The target is a bacterial CHAD domain-containing protein.

Target sequence: MNNSKLPFVSFEPINKSFRAYLSMEEFILSDKDPELTIRKAVKIYENSIMEMRTFIKEIQSFRNNRKLLPALKIWQLGNAIFELQHNLNKLSLQLDGLYDHLVRDLGVKRKWLEKVIIFRRYLPDENAIPQSLNWGRCEKGTRRIAEKLRKGLPIE

Starting minibinder sequence: MNELNQRIVAFSASKLPKKKGDAFFQAALDADKGQATEAQRRLIFEVLRQFRPELKQLIKDFKEAQ

In silico complex, binder last:
């Protein structure tokens, strides 16, 4: 689905951590209080960012210690991003510019973040990831590798 | 503005005193452009909440006619 259409009403949290939109149709059909819903969304976003920063510190630790980064660590970060999107969707909110918000708040490169998300999207089962698999092997052809792992196929 | 939103806005504005209806209509136009102020967003929610039962029926009727 193309996300070029904006919902009718937009919200900006006080700290401007993200921008979310609520369509008039969704508001009318919902019994939810939009102001309370936005406060919940801000809290969800803030808690998710705190968790993601922890994962990013772990990832940076592998570099700082000259260790190869396990693919599982990237998956865990991607899972946190997936759960953020899922929790906001439960509130019937559409989040515009999620990648821009995460790039800003996590201090990461956009293309890297996109690969993190792709890896998790096509590989929902953490247990399909070998503990010995390094992220470097996954950076080229990320979707293809994720799909092979999901299917239990060799990644060669 | 899509047709469903136009009908929602027109119905709601027609049920308000002229001054409030005009302010609501302008707020809806600004929101459609992503340019509504915080006060305009509050006005929109107030109006939509006020007519929510009628608007639920309006949405139902619109979708059944599609």
């Amino acid at each position: 689905m193309n996300n070029s259409k904006l919902p009718f009403v937009s919200f900006e949290p006080i700290n401007k951590s993200f921008r979310a939109y609520l369509s008039m149709e969704e508001f009318i059909l919902s019994d939810k209080d939009p102001e309370l819903t936005i406060r919940k969304a801000v809290k969800i976003y803030e808690n998710s960012i705190m968790e993601m920063r922890t994962f990013i510190k772990e990832i940076q630790s592998f570099r700082n210690n000259r260790k190869l980064l396990p693919a599982l660590k990237i998956w865990q970060l991607g899972n946190a991003i997936f759960e953020l999107q899922h929790n906001l969707n439960k509130l019937s909110l559409q989040l515009d510019g999620l990648y821009d918000h995460l790039v800003r708040d996590l201090g990461v490169k956009r293309k890297w973040l996109e690969k993190v998300i792709i890896f998790r999207r096509y590989l929902p089962d953490e247990n399909a990831i070998p503990q010995s698999l390094n992220w470097g092997r996954c950076e080229k052809g990320t979707r293809r590798i994720a799909e092979k792992l999901r299917k239990g196929l060799p990644i060669e | 503005m899509n047709e469903l939103n136009q009908r929602i806005v027109a119905f709601s504005a027609s049920k308000l005193p002229k001054k409030k209806g005009d302010a609501f209509f302008q707020a809806a136009l600004d929101a459609d452009k992503g340019q509504a102020t915080e006060a305009q967003r509050r006005l929109i929610f107030e109006v939509l909440r006020q007519f929510r039962p009628e608007l639920k029926q309006l949405i139902k009727d619109f979708k059944e006619a599609q």

All structures and effects described here come from computation, not from experiment.

Could Ala28Pro/Phe45Ile boost the binder's predicted affinity, given that Ala28 touches the target's Phe8 and Phe45 lies against its Val9, Phe11, Leu22, Phe27 and Pro34? No, predicted binding stays about level, and the starting design remains the current lead. Pro28 meets the target's Met24, while Ile45 keeps only Val9 and Phe27. A smaller hydrophobic residue seems tolerable at 45, though the mutations could offset each other.

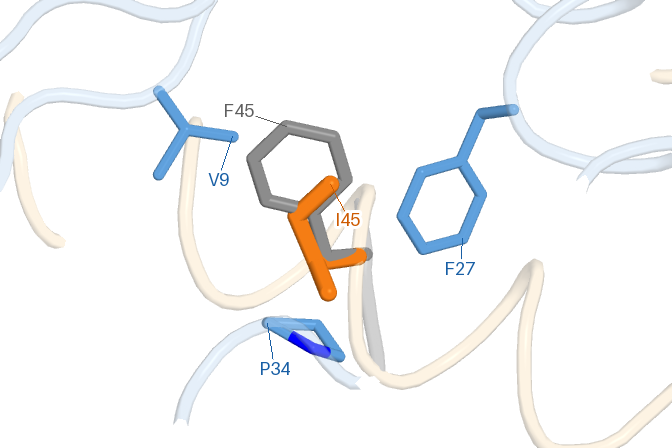
Phe45Ile near target Val9, Phe27 and Pro34, with the old binder overlaid on the new pose, the old side chain gray, the new one orange and target residues blue. Here and below, any dashes link polar atoms that lie close in one sampled model; the discussion ignores those that don't recur across predictions.

Is predicted binding enhanced by Glu38Gly/Arg41Ser/Arg49Lys? Glu38 has no steady partner, Arg41 touches the target's Val9 and hydrogen-bonds to its Ser10 backbone, and Arg49 grazes its Phe27, Asp33 and Pro34. Yes, predicted binding is enhanced, and this variant becomes the current lead. In a shifted pose, Ser41 touches target Phe8, Lys49 forms a salt bridge with Asp33, and Gly38 stays out of contact. The binder's Gly34 backbone also bonds to target Arg19, and its Arg42 and Phe45 reach Ile38. The new charge pair may help, but no mutation can be credited alone.

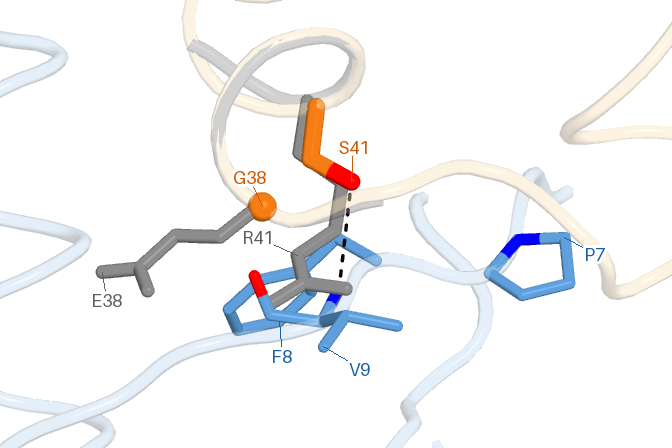
Arg41Ser and Glu38Gly with target Pro7, Phe8 and Val9, the old binder overlaid on the new pose.

What's the likely effect of Ser41Leu, at a position touching the target's Phe8? A predicted loss in binding. Leu41 meets target Pro7 instead, and the pose moves, costing the binder its contacts with Arg19 through Gly34, Ile38 through Arg42, and Leu22 through Phe45. Leucine's bulk may fit poorly in the current lead's pose.

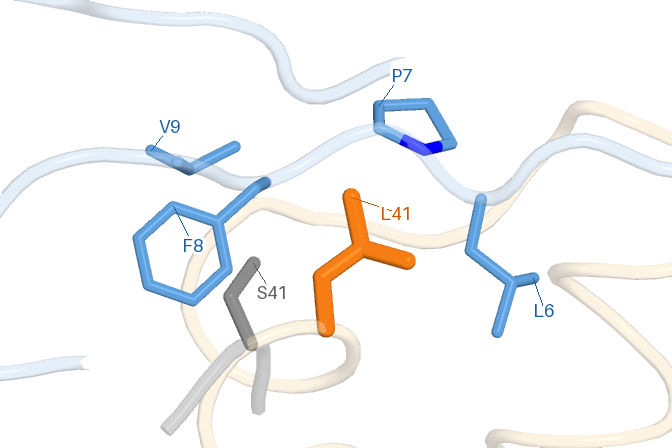
Ser41Leu with target Leu6, Pro7, Phe8 and Val9.

Does Ala31Leu/Arg52Tyr improve complementarity? Ala31 only brushes the target's Pro7, whereas Arg52 hydrogen-bonds to the backbone of its Phe27, Ile28 and Lys32 and forms a salt bridge with its Asp31. No, predicted binding worsens sharply, and no reliable pose emerges. Tyrosine lacks arginine's charge and multiple hydrogen-bond donors, a plausible cause, although Leu31 may contribute.

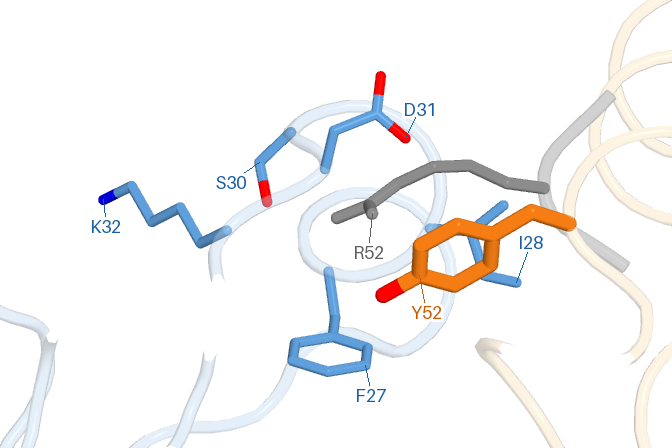
Arg52Tyr with target Phe27, Ile28, Ser30, Asp31 and Lys32.

Could Leu4Phe/Ser41Ala/Leu55Val strengthen predicted binding, where the old residues touch the target's Glu25, Phe8 and Ile28, respectively? No, it is predicted to reduce binding. Phe4 finds no steady partner, Ala41 meets target Phe11, and Val55 retains Ile28, but the binder's Ile8 loses it. Thinner packing around target Glu25 and Ile28 may be responsible.

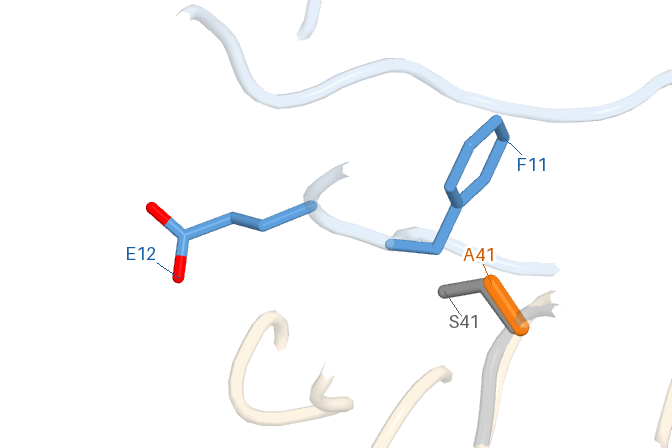
Ser41Ala with target Phe11 and Glu12, the old binder overlaid on the new pose.

Is modelled binding enhanced by Asn2Asp/Arg42His/Ile59Ser? The binder's Asn2 skims the target's N-terminus, Arg42 touches its Ile38, and Ile59 rests against its Glu25, Ile28 and Leu29. No, predicted binding is greatly diminished, and the binder cannot be placed with confidence. A small polar serine probably cannot replace Ile59's hydrophobic packing, but the three effects cannot be separated.

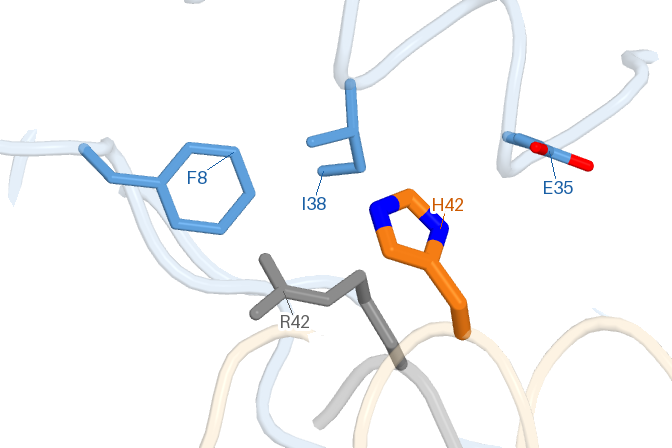
Arg42His with target Phe8, Glu35 and Ile38.

What's the likely effect of Arg52Phe/Lys56Arg, where both old residues touch the target's Ile28 and pair with its Asp31, and Lys56 also reaches its Leu29? A large predicted loss in binding, with the pose left uncertain. Arg56 preserves the positive charge, so suspicion falls mainly on Phe52, whose ring cannot make arginine's hydrogen bonds to the target backbone.

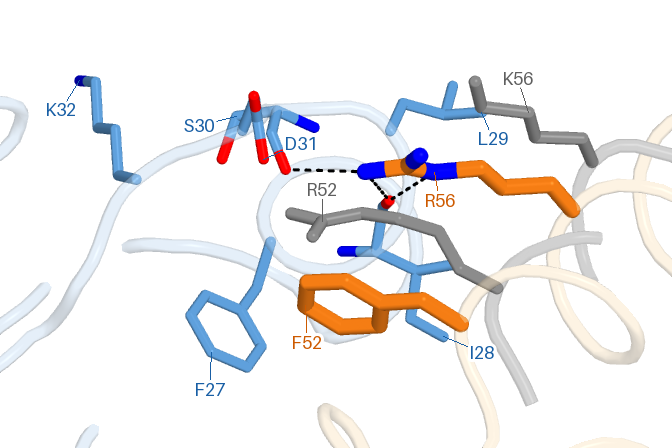
Arg52Phe and Lys56Arg with the target stretch from Phe27 to Lys32.

Does Leu4Arg/Arg52His improve the fit, given that Leu4 touches the target's Glu25 and Arg52 grips its backbone at Phe27, Ile28 and Lys32? No, predicted binding becomes far worse. Arg4 gains a salt bridge with Glu25, and the binder's Ala31 meets target Phe8. His52 hydrogen-bonds to Asp31 but holds the backbone only at Ile28, while the binder's Leu48 loses Ile28 and its Lys56 loses Leu29. Histidine seems too short to maintain the network, and the added salt bridge does not rescue it.

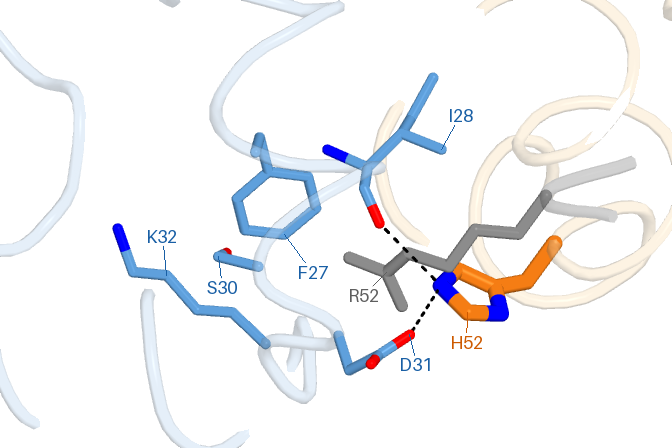
Arg52His with target Phe27, Ile28, Ser30, Asp31 and Lys32.

Could Thr37Ile/Arg52Lys boost computed affinity, where Thr37 has no steady partner and Arg52 holds the target's backbone and Asp31? No, it is expected to reduce binding. Ile37 makes no lasting contact either. Lys52 touches target Ile28 and bonds to the Ser30 backbone, but the original bonds are gone, and the shifted binder loses contacts with Met24, Arg19 and Ile38. Positive charge alone appears insufficient without arginine's broad guanidinium group.

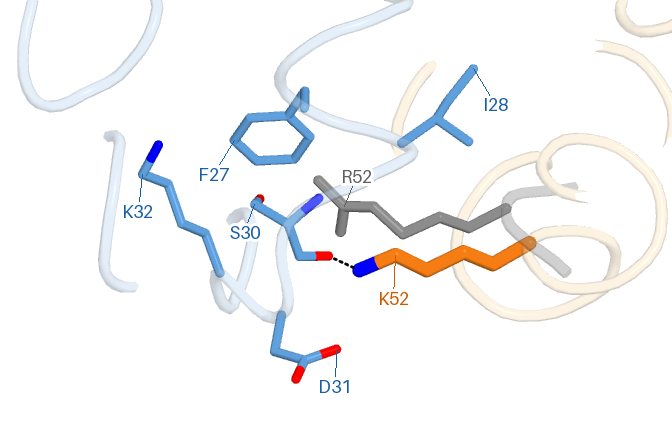
Arg52Lys with target Phe27, Ile28, Ser30, Asp31 and Lys32, the old binder overlaid on the new pose.

Is modelled binding enhanced by Phe45Gln, replacing a ring that sits against the target's Leu22, Phe27, Pro34, Thr37 and Ile38? No, it is predicted to be diminished. Gln45 keeps Phe27 and Pro34 but trades the rest for Val9 and Phe11. As the pose shifts, the binder's Lys49 gains target Phe27 and loses its Asp33 salt bridge, and the links to Arg19 and Ile38 disappear. A polar amide probably suits this largely hydrophobic patch poorly.

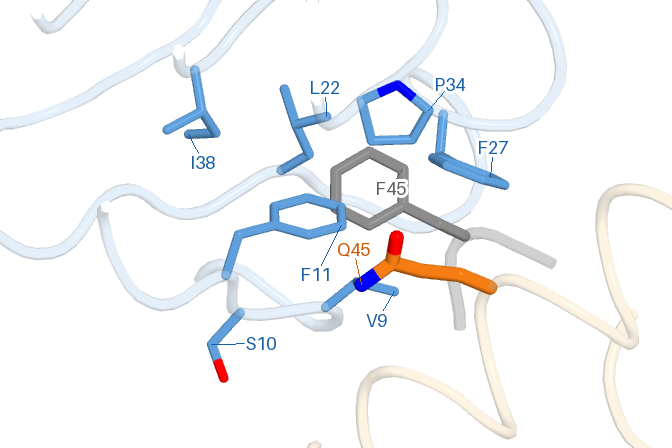
Phe45Gln with target Val9, Ser10, Phe11, Leu22, Phe27, Pro34 and Ile38.

What's the likely effect of Arg52Thr alone, at the residue bonded to the target's Phe27, Ile28, Asp31 and Lys32? A large loss in computed binding. Thr52 scarcely reaches Ile28 and Asp31, and in the altered pose the binder's Arg42 loses target Ile38 and its Lys49 loses Pro34. This single mutation suggests that Arg52's reach and hydrogen bonding position the whole third helix.

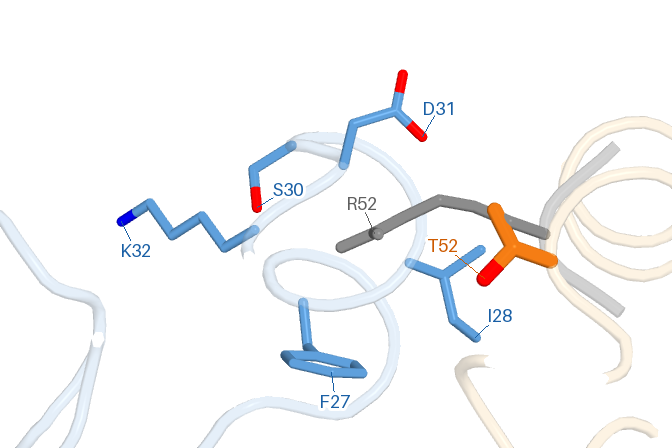
Arg52Thr with target Phe27, Ile28, Ser30, Asp31 and Lys32.

Does Gln26Glu/Phe45Gln improve complementarity, given that Gln26 has no steady partner and Phe45 covers the patch around the target's Phe27 and Ile38? No, predicted binding worsens. Glu26 stays out of contact. Gln45 now hydrogen-bonds to the target's Ser10 backbone, but the pose again shifts, with the same losses at Arg19, Asp33 and Ile38. That bond apparently cannot repay the lost hydrophobic packing.

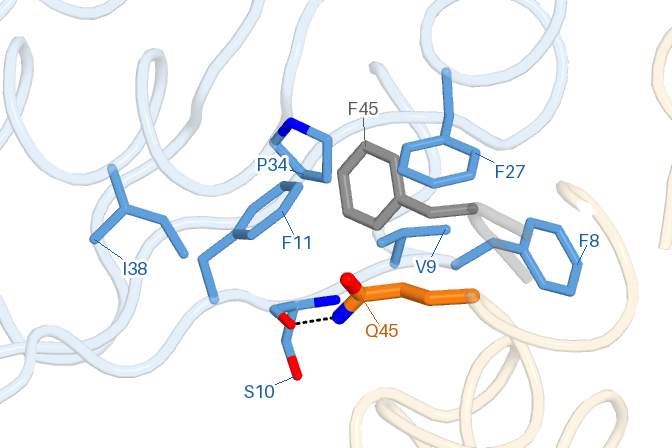
Phe45Gln with target Phe8, Val9, Ser10, Phe11, Phe27, Pro34 and Ile38.

Could Ala28His/Phe45Met boost computed affinity, where Ala28 now lacks a steady partner and Phe45 touches the target's Leu22, Phe27, Pro34, Thr37 and Ile38? Yes, it is predicted to boost binding, and this variant becomes the current lead. His28 reaches target Met24, Met45 keeps all of phenylalanine's partners, and the binder's Arg42 gains a salt bridge with target Glu35. Flexible, hydrophobic methionine may mold well to the patch, though the gain could equally come from His28.

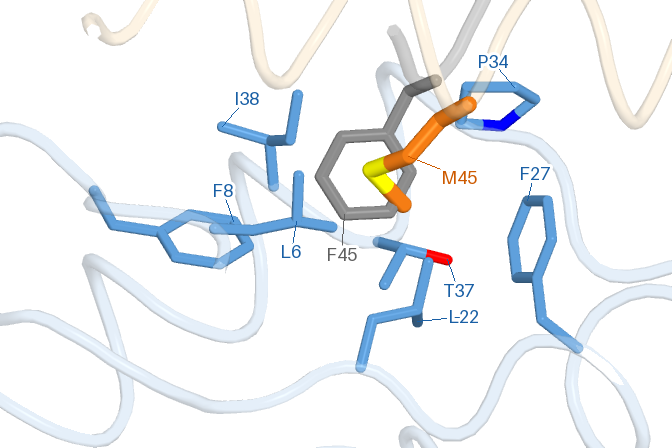
Phe45Met with target Leu6, Phe8, Leu22, Phe27, Pro34, Thr37 and Ile38.

Is modelled binding enhanced by Arg42Leu, at a residue that pairs with the target's Glu35 and touches its Ile38? Yes, predicted binding is enhanced, making this the current lead. Leu42 nestles against target Pro34, Glu35 and Ile38. The binder's Asn2 gains a bond to the target's Ser4 backbone, and its Arg52 gains one to the Ser30 backbone while giving up the Asp31 salt bridge. Snug nonpolar packing seems worth more here than a charge pair that water can compete with.

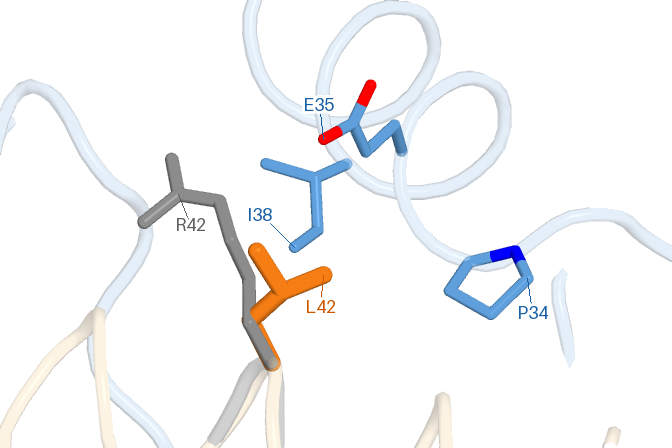
Arg42Leu with target Pro34, Glu35 and Ile38, the old binder overlaid on the new pose.

What's the likely effect of His28Asn/Leu42Ile/Lys49Met? His28 touches the target's Met24, Leu42 its Pro34, Glu35 and Ile38, and Lys49 its Pro34 and, through a salt bridge, Asp33. A large loss in binding is predicted. Asn28 hardly reaches Met24, Ile42 trades Pro34 and Glu35 for Ile14, and neutral Met49 keeps only Pro34. The recently gained bonds to target Ser4 and Ser30 also vanish. The missing charge, isoleucine's different branching and the weaker Met24 contact could each contribute.

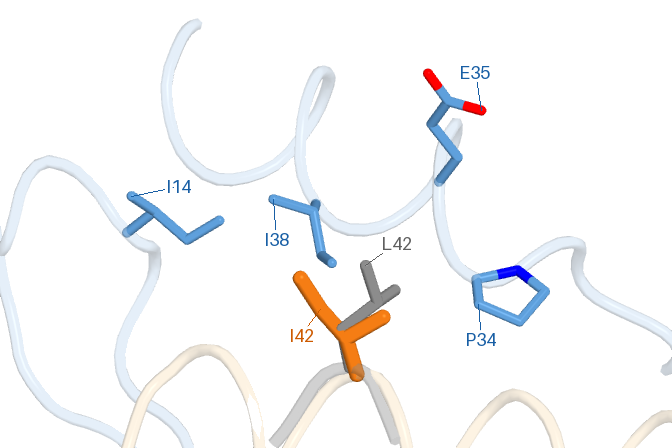
Leu42Ile with target Ile14, Pro34, Glu35 and Ile38.

Does Gln35Glu/Met45Gln improve the fit, where Gln35 grazes the target's Arg19 and Met45 spans its Leu22, Phe27, Pro34, Thr37 and Ile38? No, predicted binding worsens greatly. The binder's Glu35 forms no steady pair with Arg19, and Gln45 keeps only Phe27 and Pro34. The pose moves, shedding contacts with target Ser4, Glu25 and Glu35. Polarity at 45 is again the probable culprit.

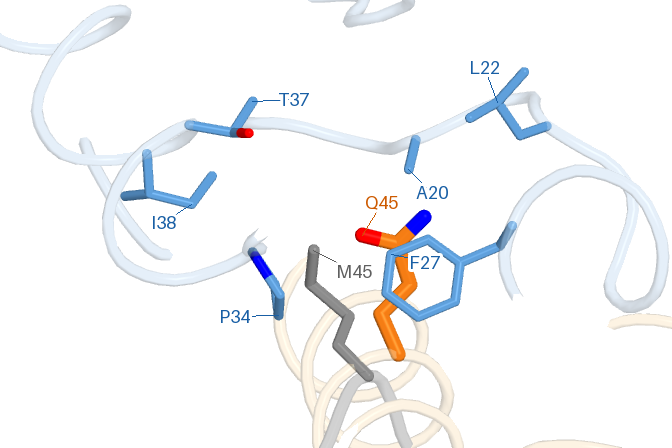
Met45Gln with target Ala20, Leu22, Phe27, Pro34, Thr37 and Ile38.

The best design overall carries Ala28His/Glu38Gly/Arg41Ser/Arg42Leu/Phe45Met/Arg49Lys. It has a confidently modelled interface and is predicted to bind far better than the starting design.

Final sequence: MNELNQRIVAFSASKLPKKKGDAFFQAHLDADKGQATGAQSLLIMEVLKQFRPELKQLIKDFKEAQ

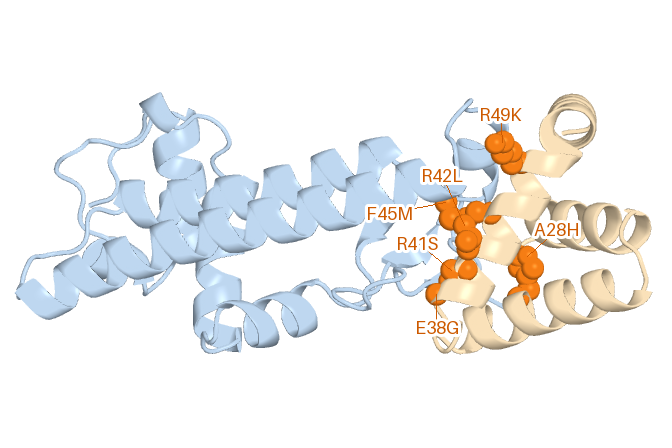
The final complex, with the target pale blue, the binder pale orange and side chains that differ from the start as orange spheres.

What, then, does this target want from a binder? The predictions favor an interface carried mainly by the third helix, with arginine at 52 bonding to the target backbone at Phe27, Ile28, Ser30 and Lys32. Every variant replacing it fares worse, even with lysine. They also favor leucine at 42 and a hydrophobic residue such as methionine at 45, covering the surface around the target's Phe27, Pro34 and Ile38.

Less directly, they support keeping the binder's Ile8, Leu48, Leu55 and Ile59 around target Ile28, and His28 against Met24. Binder lysines at 49, 56 and 63 complement the target's Asp33, Asp31 and Glu25. The predictions argue against glutamine at 45, leucine at 41, and giving up packing or backbone hydrogen bonds for one new polar contact.